Side-chain replacements in a minibinder against an HPr domain

The target was an HPr domain-containing protein, of which this sequence may represent a single domain: MIERSFRMTDPQGMHARPASAVVKVAKGFSSDLTLIAEDSVSLKNMMKILSQGIQPGTAFTVQASGEDESAAIQAIADVLKNEGLAEEA

Its site combined helical surface with neighboring loops. The starting binder was a helical miniprotein of 90 residues: SIEEARKKVEKTLENALAIMEKSAKEGTLTAKVRKKLIRKLEEVAKADPKYKALADAIISVLKNAEKKSKEELVKIARELQGGLRALMNQ

This is the structural model for those sequences.
Amino acid sequence: MIERSFRMTDPQGMHARPASAVVKVAKGFSSDLTLIAEDSVSLKNMMKILSQGIQPGTAFTVQASGEDESAAIQAIADVLKNEGLAEEA
Amino acid sequence: SIEEARKKVEKTLENALAIMEKSAKEGTLTAKVRKKLIRKLEEVAKADPKYKALADAIISVLKNAEKKSKEELVKIARELQGGLRALMNQ
């Protein structure tokens, strides 16, 4: 299990369009991918991600656990950065 | 028909989110209103696997609504409305 921490930089927070992109990437990996903010939710569950209401400037952690965890967490970091959604903290 | 049942589920979800958004904005999202919505959403979660995750997410927000500001609840409702539209386009 590995984890990396991020800060929300998108002025709209975690919203449906970029959340869909993150979920699509997450579903490409066998690892469990968890977003940790106030609650812990799977990065493969779009509706639970949206329900967190993550605001701009808020810190959150991504945990990856599984056979492909290193590739998975890097891919999540990349999509967060490429979408302008978050930066590593 | 299966199609008609699904459209009723979609309408129920649409109405629940609209009520949540409006009631949060107006300060009328009382425990009584939340309980009534949760019961309808539990039926949705049982009735249609396609919409179970959305129904469960709304239920979770309603159960924890007192921990969130009006602005947070309105934003979450609007984001989940976007999620509903995405599901309907699949």
């Amino acid at each position: 299990m590995i984890e990396r921490s991020f800060r929300m930089t998108d002025p709209q927070g975690m919203h449906a369009r970029p959340a869909s992109a993150v979920v699509k990437v997450a579903k490409g990996f066998s690892s469990d991918l968890t977003l940790i903010a106030e609650d812990s939710v799977s990065l493969k569950n779009m509706m639970k991600i949206l329900s967190q209401g993550i605001q701009p400037g808020t810190a959150f952690t991504v945990q990856a656990s599984g056979e492909d965890e290193s590739a998975a967490i890097q891919a999540i970091a990349d999509v967060l950065k490429n979408e302008g959604l978050a930066e590593e903290a | 028909s299966i199609e008609e049942a699904r459209k009723k589920v979609e309408k129920t979800l649409e109405n629940a989110l609209a009520i949540m958004e409006k009631s949060a904005k107006e300060g009328t999202l009382t425990a009584k209103v939340r309980k009534k919505l949760i019961r309808k959403l539990e039926e949705v979660a049982k009735a249609d696997p396609k919409y179970k995750a959305l129904a469960d997410a709304i239920i979770s927000v309603l159960k924890n609504a007192e921990k969130k500001s009006k602005e947070e609840l309105v934003k979450i409702a609007r984001e989940l409305q976007g999620g509903l539209r995405a599901l309907m386009n699949q």

In the starting complex, binder L54, A57, L80 and L87 gathered around target M47, while binder V61, I76 and L80 met target S51. Binder K68 formed a salt bridge with E38 in a target loop. All structures and outcomes here were computed, and none was confirmed by experiment. Each variant was made from the running best and compared with it.

The binder replacements I76R and L80Y together ranked worse than the start. The original side chains had covered target M47, S51 and G53, and the variant could not be placed reliably. A charge and a bulky ring may have fitted this patch poorly, though their effects were not separated.

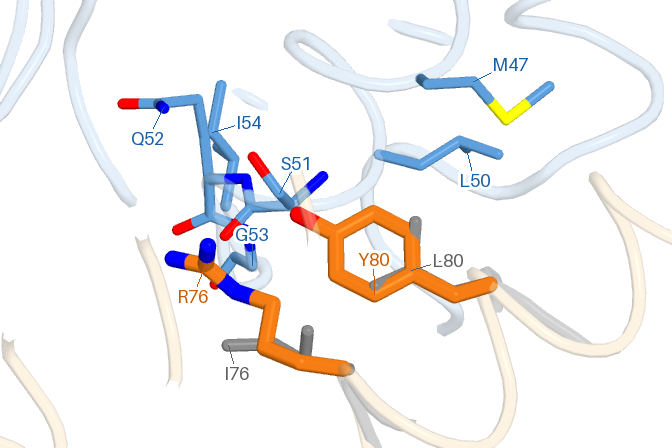
I76R and L80Y are overlaid on the earlier pose near target M47, S51 and G53, with old side chains gray, new ones orange and target residues blue. Only one of the repeated predictions is pictured each time, with dashes for its possible hydrogen bonds; only those that persist from model to model count as bonds in the text.

With K75F and A86M, predicted affinity was much higher, and both were carried forward. Binder K75 had touched target Q55 and hydrogen-bonded to the backbone of Q12, whereas F75 lay against G53 and Q55. Binder A86 had lacked a steady partner, but M86 reached target A16, S20 and M46. Added nonpolar contact at either position could explain the gain.

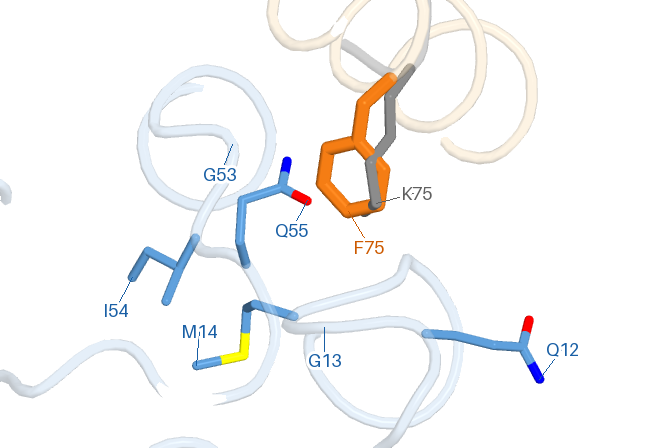
K75F is shown beside target Q12, G53 and Q55.

L54F underperformed badly in silico and was dropped. Both leucine and phenylalanine rested against target M47, so the contacts did not explain the difference.

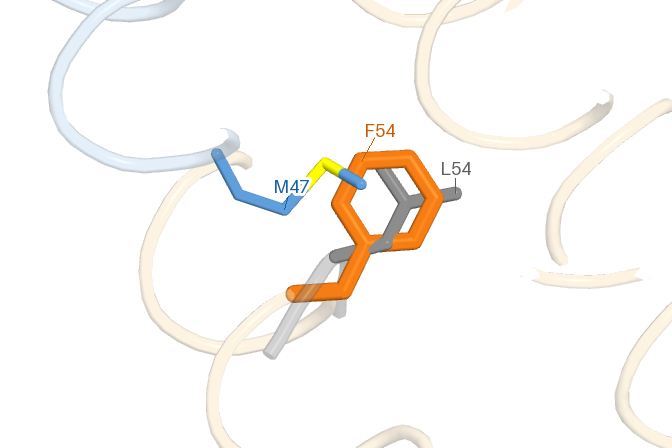
L54F is shown with target M47.

G83V was computed to be unfavorable. The glycine, in binder helix 4, had only grazed target A16, M47 and L50. Valine pressed against M47 and binder F75 gained target M14 and H15, but binder M86 lost A16 and M46, and binder L87 lost M47. A side chain here probably disturbed the close approach of the helix.

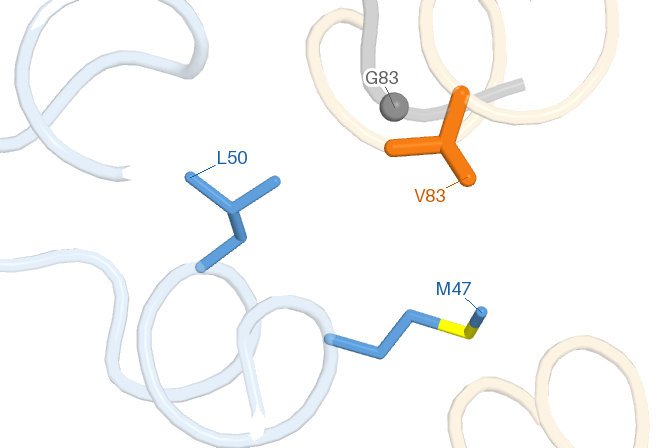
G83V is shown near target M47 and L50.

Combining G83A with M86A gave a predicted loss. Binder A83 touched target M47 and binder K68 gained a hydrogen bond to the backbone of target Q52, but the methionine's contacts with A16, S20 and M46 disappeared. Crowding at 83, shorter reach at 86, or both may have been responsible.

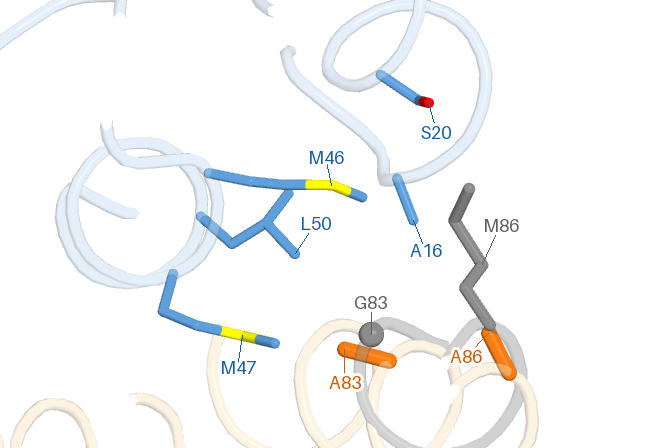
G83A and M86A are shown with target A16, S20, M46 and M47.

The variant carrying V61Y and I76F ranked far worse. Both original residues had met target S51, with the isoleucine also touching G53, and no dependable arrangement emerged for the new complex. The aromatic rings may have needed more room than this patch offered.

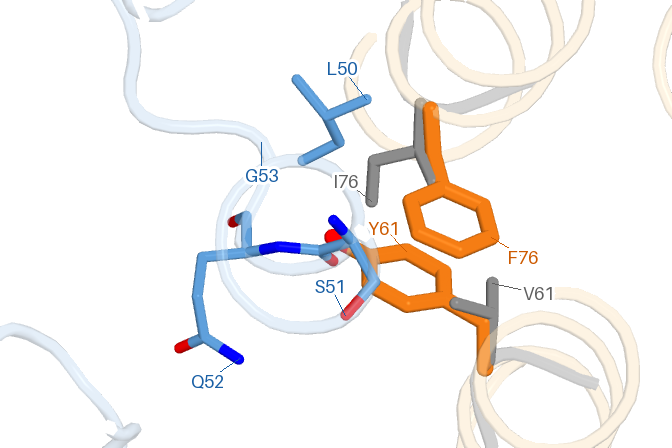
V61Y and I76F are superimposed on the earlier pose beside target S51 and G53.

For A57W, predicted affinity was much lower. The alanine in binder helix 3 had sat against target M47, whereas with tryptophan the binding geometry was uncertain. Where a methyl group already reached the target, an indole ring was probably too large.

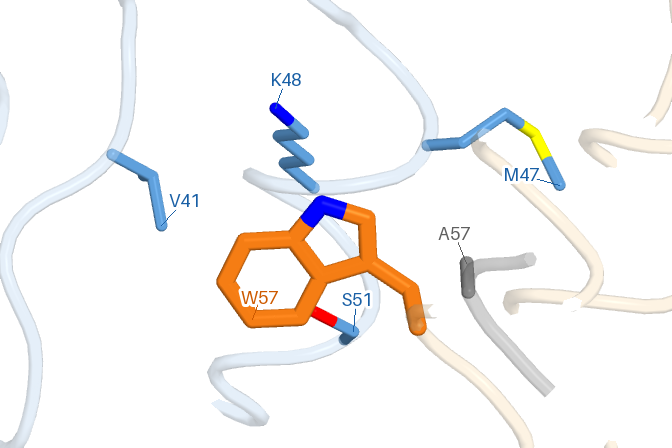
A57W is shown among target V41, M47, K48 and S51.

S23A left the ranking essentially unchanged, and serine was retained. Neither side chain at this position in binder helix 1 made lasting contact with the target, consistent with the neutral result.

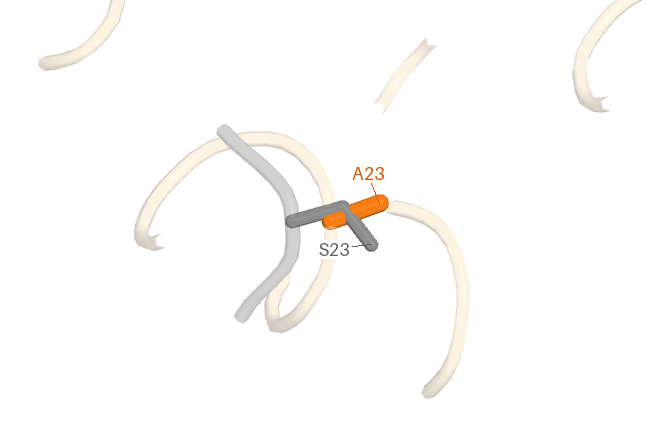
S23A is shown with no target residue near enough to draw.

Y51F paired with M86A was computed to be strongly unfavorable. Binder Y51, in helix 3, had no regular partner on the target, while binder M86 had covered target A16, S20 and M46. The variant could not be positioned with confidence. Losing the methionine's reach may have contributed, but so might removing the tyrosine hydroxyl, through an effect on the binder's own fold.

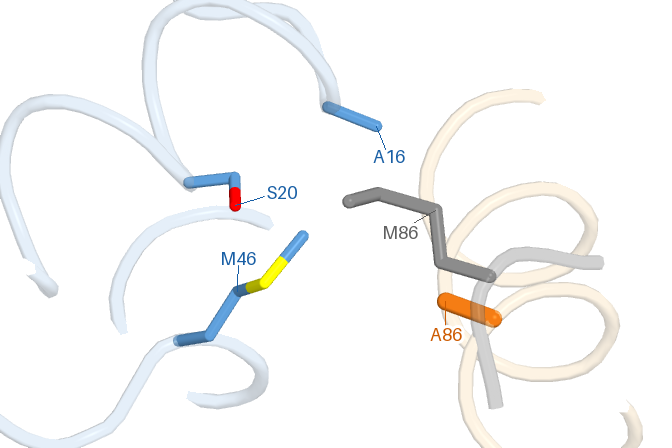
M86A is shown with target A16, S20 and M46.

E72K produced a large predicted gain and entered the running best. The glutamate in binder helix 4 had put a negative charge near target E38. Lysine instead formed a salt bridge with E38, hydrogen-bonded to the backbones of target Q52 and G53, and leaned on G53. Binder F75 also gained target I54. Turning repulsion into attraction likely supplied much of the benefit.

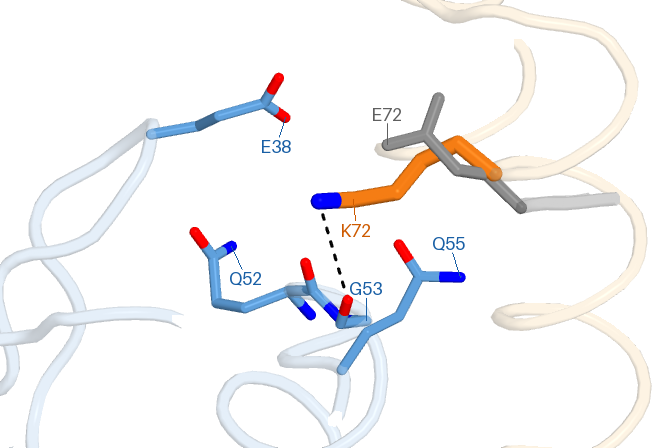
E72K is shown near target E38, Q52 and G53.

E79A outperformed the running best in silico and was kept. The glutamate in binder helix 4 had rested on target H15, whereas alanine met target L50. Binder F75 gained target G13, although binder A53 lost target M47, binder L80 lost target S51, and binder K72 lost its hydrogen bond to target G53. A small nonpolar group may have suited the leucine while avoiding the cost of partly burying a charge.

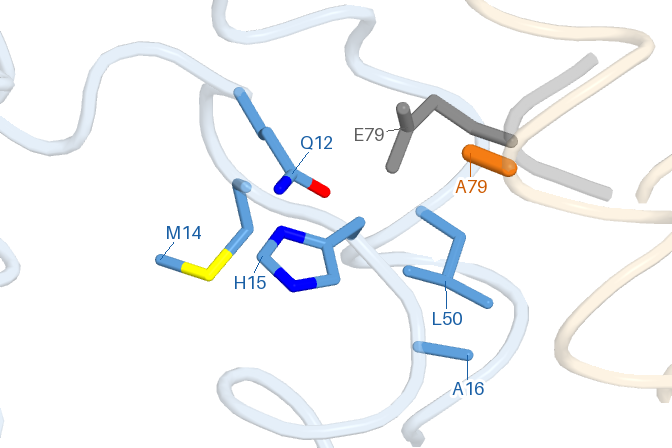
E79A is shown with target H15, A16 and L50.

Together, K68Y and K72M lowered predicted affinity. Both binder lysines had formed salt bridges with target E38. The tyrosine only brushed target D39 and S51, while the methionine lay against target G53 and Q55. Binder K67 found a salt bridge with target D39, but binder V61 lost target S51. Giving up both charge pairs with E38 was the likeliest cause.

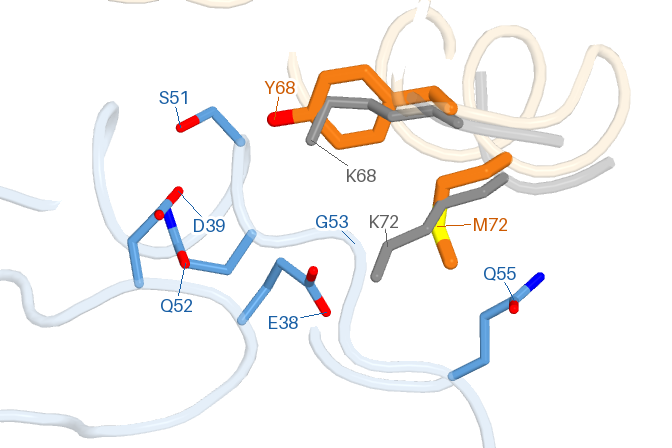
K68Y and K72M are shown beside target E38, D39, G53 and Q55.

F75W ranked worse. Phenylalanine had covered target G13, G53, I54 and Q55, whereas tryptophan touched Q12, Q55 and P56. Binder K72 gained a hydrogen bond to the backbone of target Q52, but the larger ring seemed less able to settle against the two loop glycines.

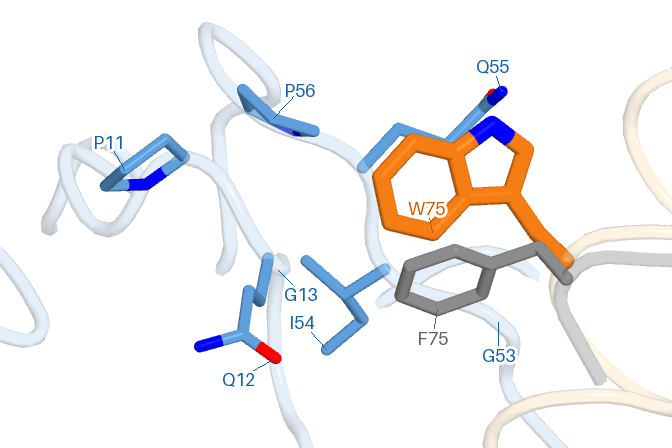
F75W is shown among target Q12, G13, G53, I54, Q55 and P56.

G83F brought a predicted loss. The ring made firm contact with target M46, M47 and L50, which glycine had only skimmed. However, binder F75 traded target G53 and I54 for Q12 and P56, and binder M86 lost target S20. As with valine, local contact apparently came at the expense of the fit elsewhere along helix 4.

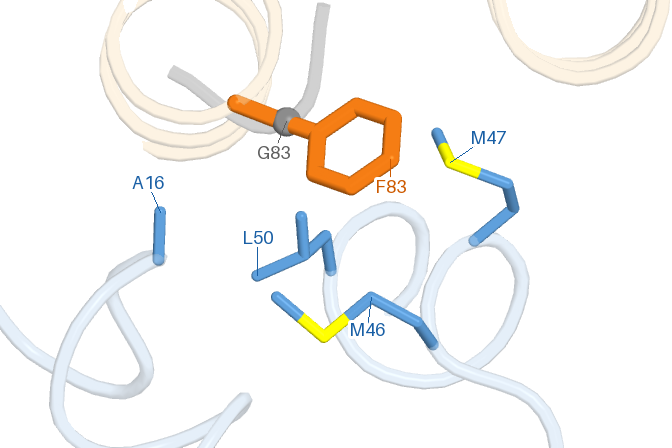
G83F is shown near target A16, M46, M47 and L50.

V61H greatly underperformed in silico. Histidine, in binder helix 3, preserved valine's contact with target S51 and added hydrogen bonds to its side chain and backbone, while binder A53 and K72 also gained contacts. Yet binder A57 lost target M47, binder I76 lost target S51, and the salt bridge from binder K68 to target E38 broke. The new bonds probably could not repay the disturbance caused by a larger, more polar residue.

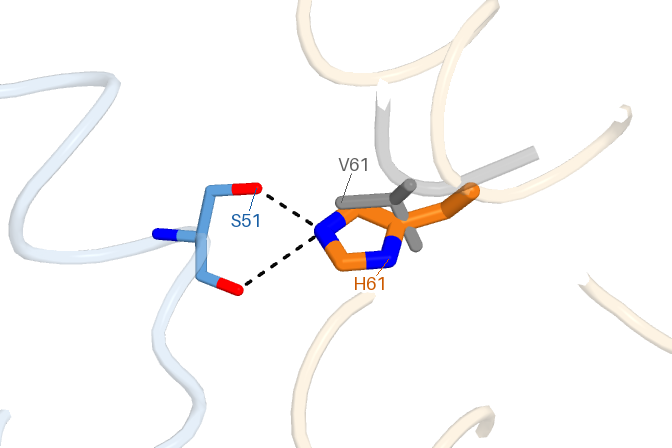
V61H is shown with target S51.

With L80K, predicted affinity was far lower. The leucine in binder helix 4 had rested against target L50, and the lysine variant had no well-defined placement. Burying a charge against this nonpolar surface was probably costly.

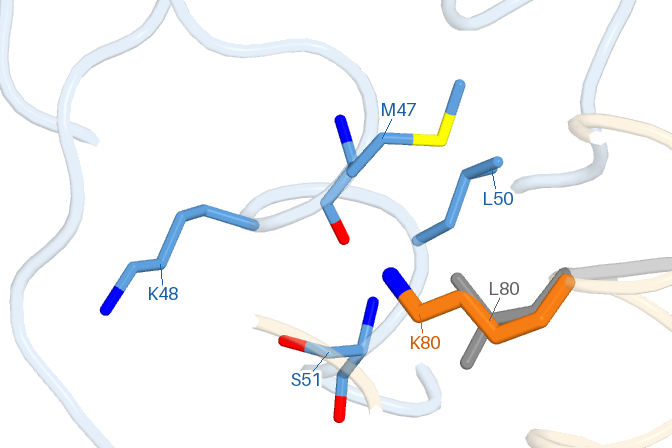
L80K is overlaid on the earlier pose near target M47, K48, L50 and S51.

The best design overall carried E72K, K75F, E79A and A86M. It ranked far better than the start, with a confidently predicted interface, and had this sequence: SIEEARKKVEKTLENALAIMEKSAKEGTLTAKVRKKLIRKLEEVAKADPKYKALADAIISVLKNAEKKSKEKLVFIARALQGGLRMLMNQ

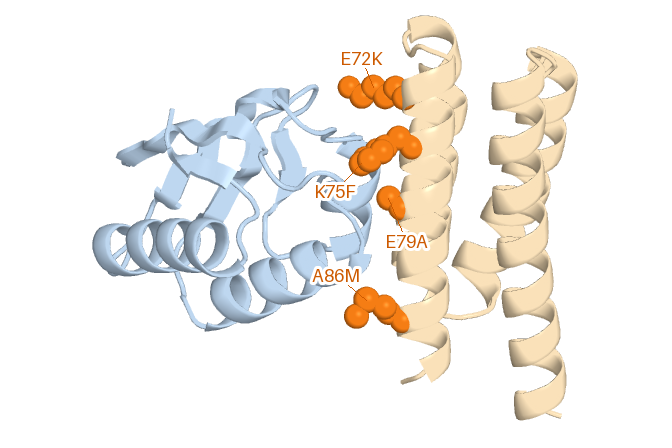
The whole final complex is shown with the target pale blue, the binder pale orange and the side chains that differ from the start as orange spheres.

The predictions favored a closely fitted nonpolar center, with binder L54, A57 and L87 on target M47, binder A79 and L80 on target L50, and binder V61 and I76 on target S51. Around it, they favored positive charge facing target E38, supplied by binder K68 and K72, with the clearest evidence for K72. Phenylalanine suited binder position 75, across target G13, G53, I54 and Q55, and methionine at 86 reached target A16 and S20, although these two arrived together and their shares of the gain remained unknown. Binder position 83 did best as glycine. The features to avoid, some seen only in paired replacements, were glutamate at binder positions 72 and 79, positive charge at 76 and 80, tryptophan at 75, and bulky rings at 54, 57, 61, 76, 80 and 83.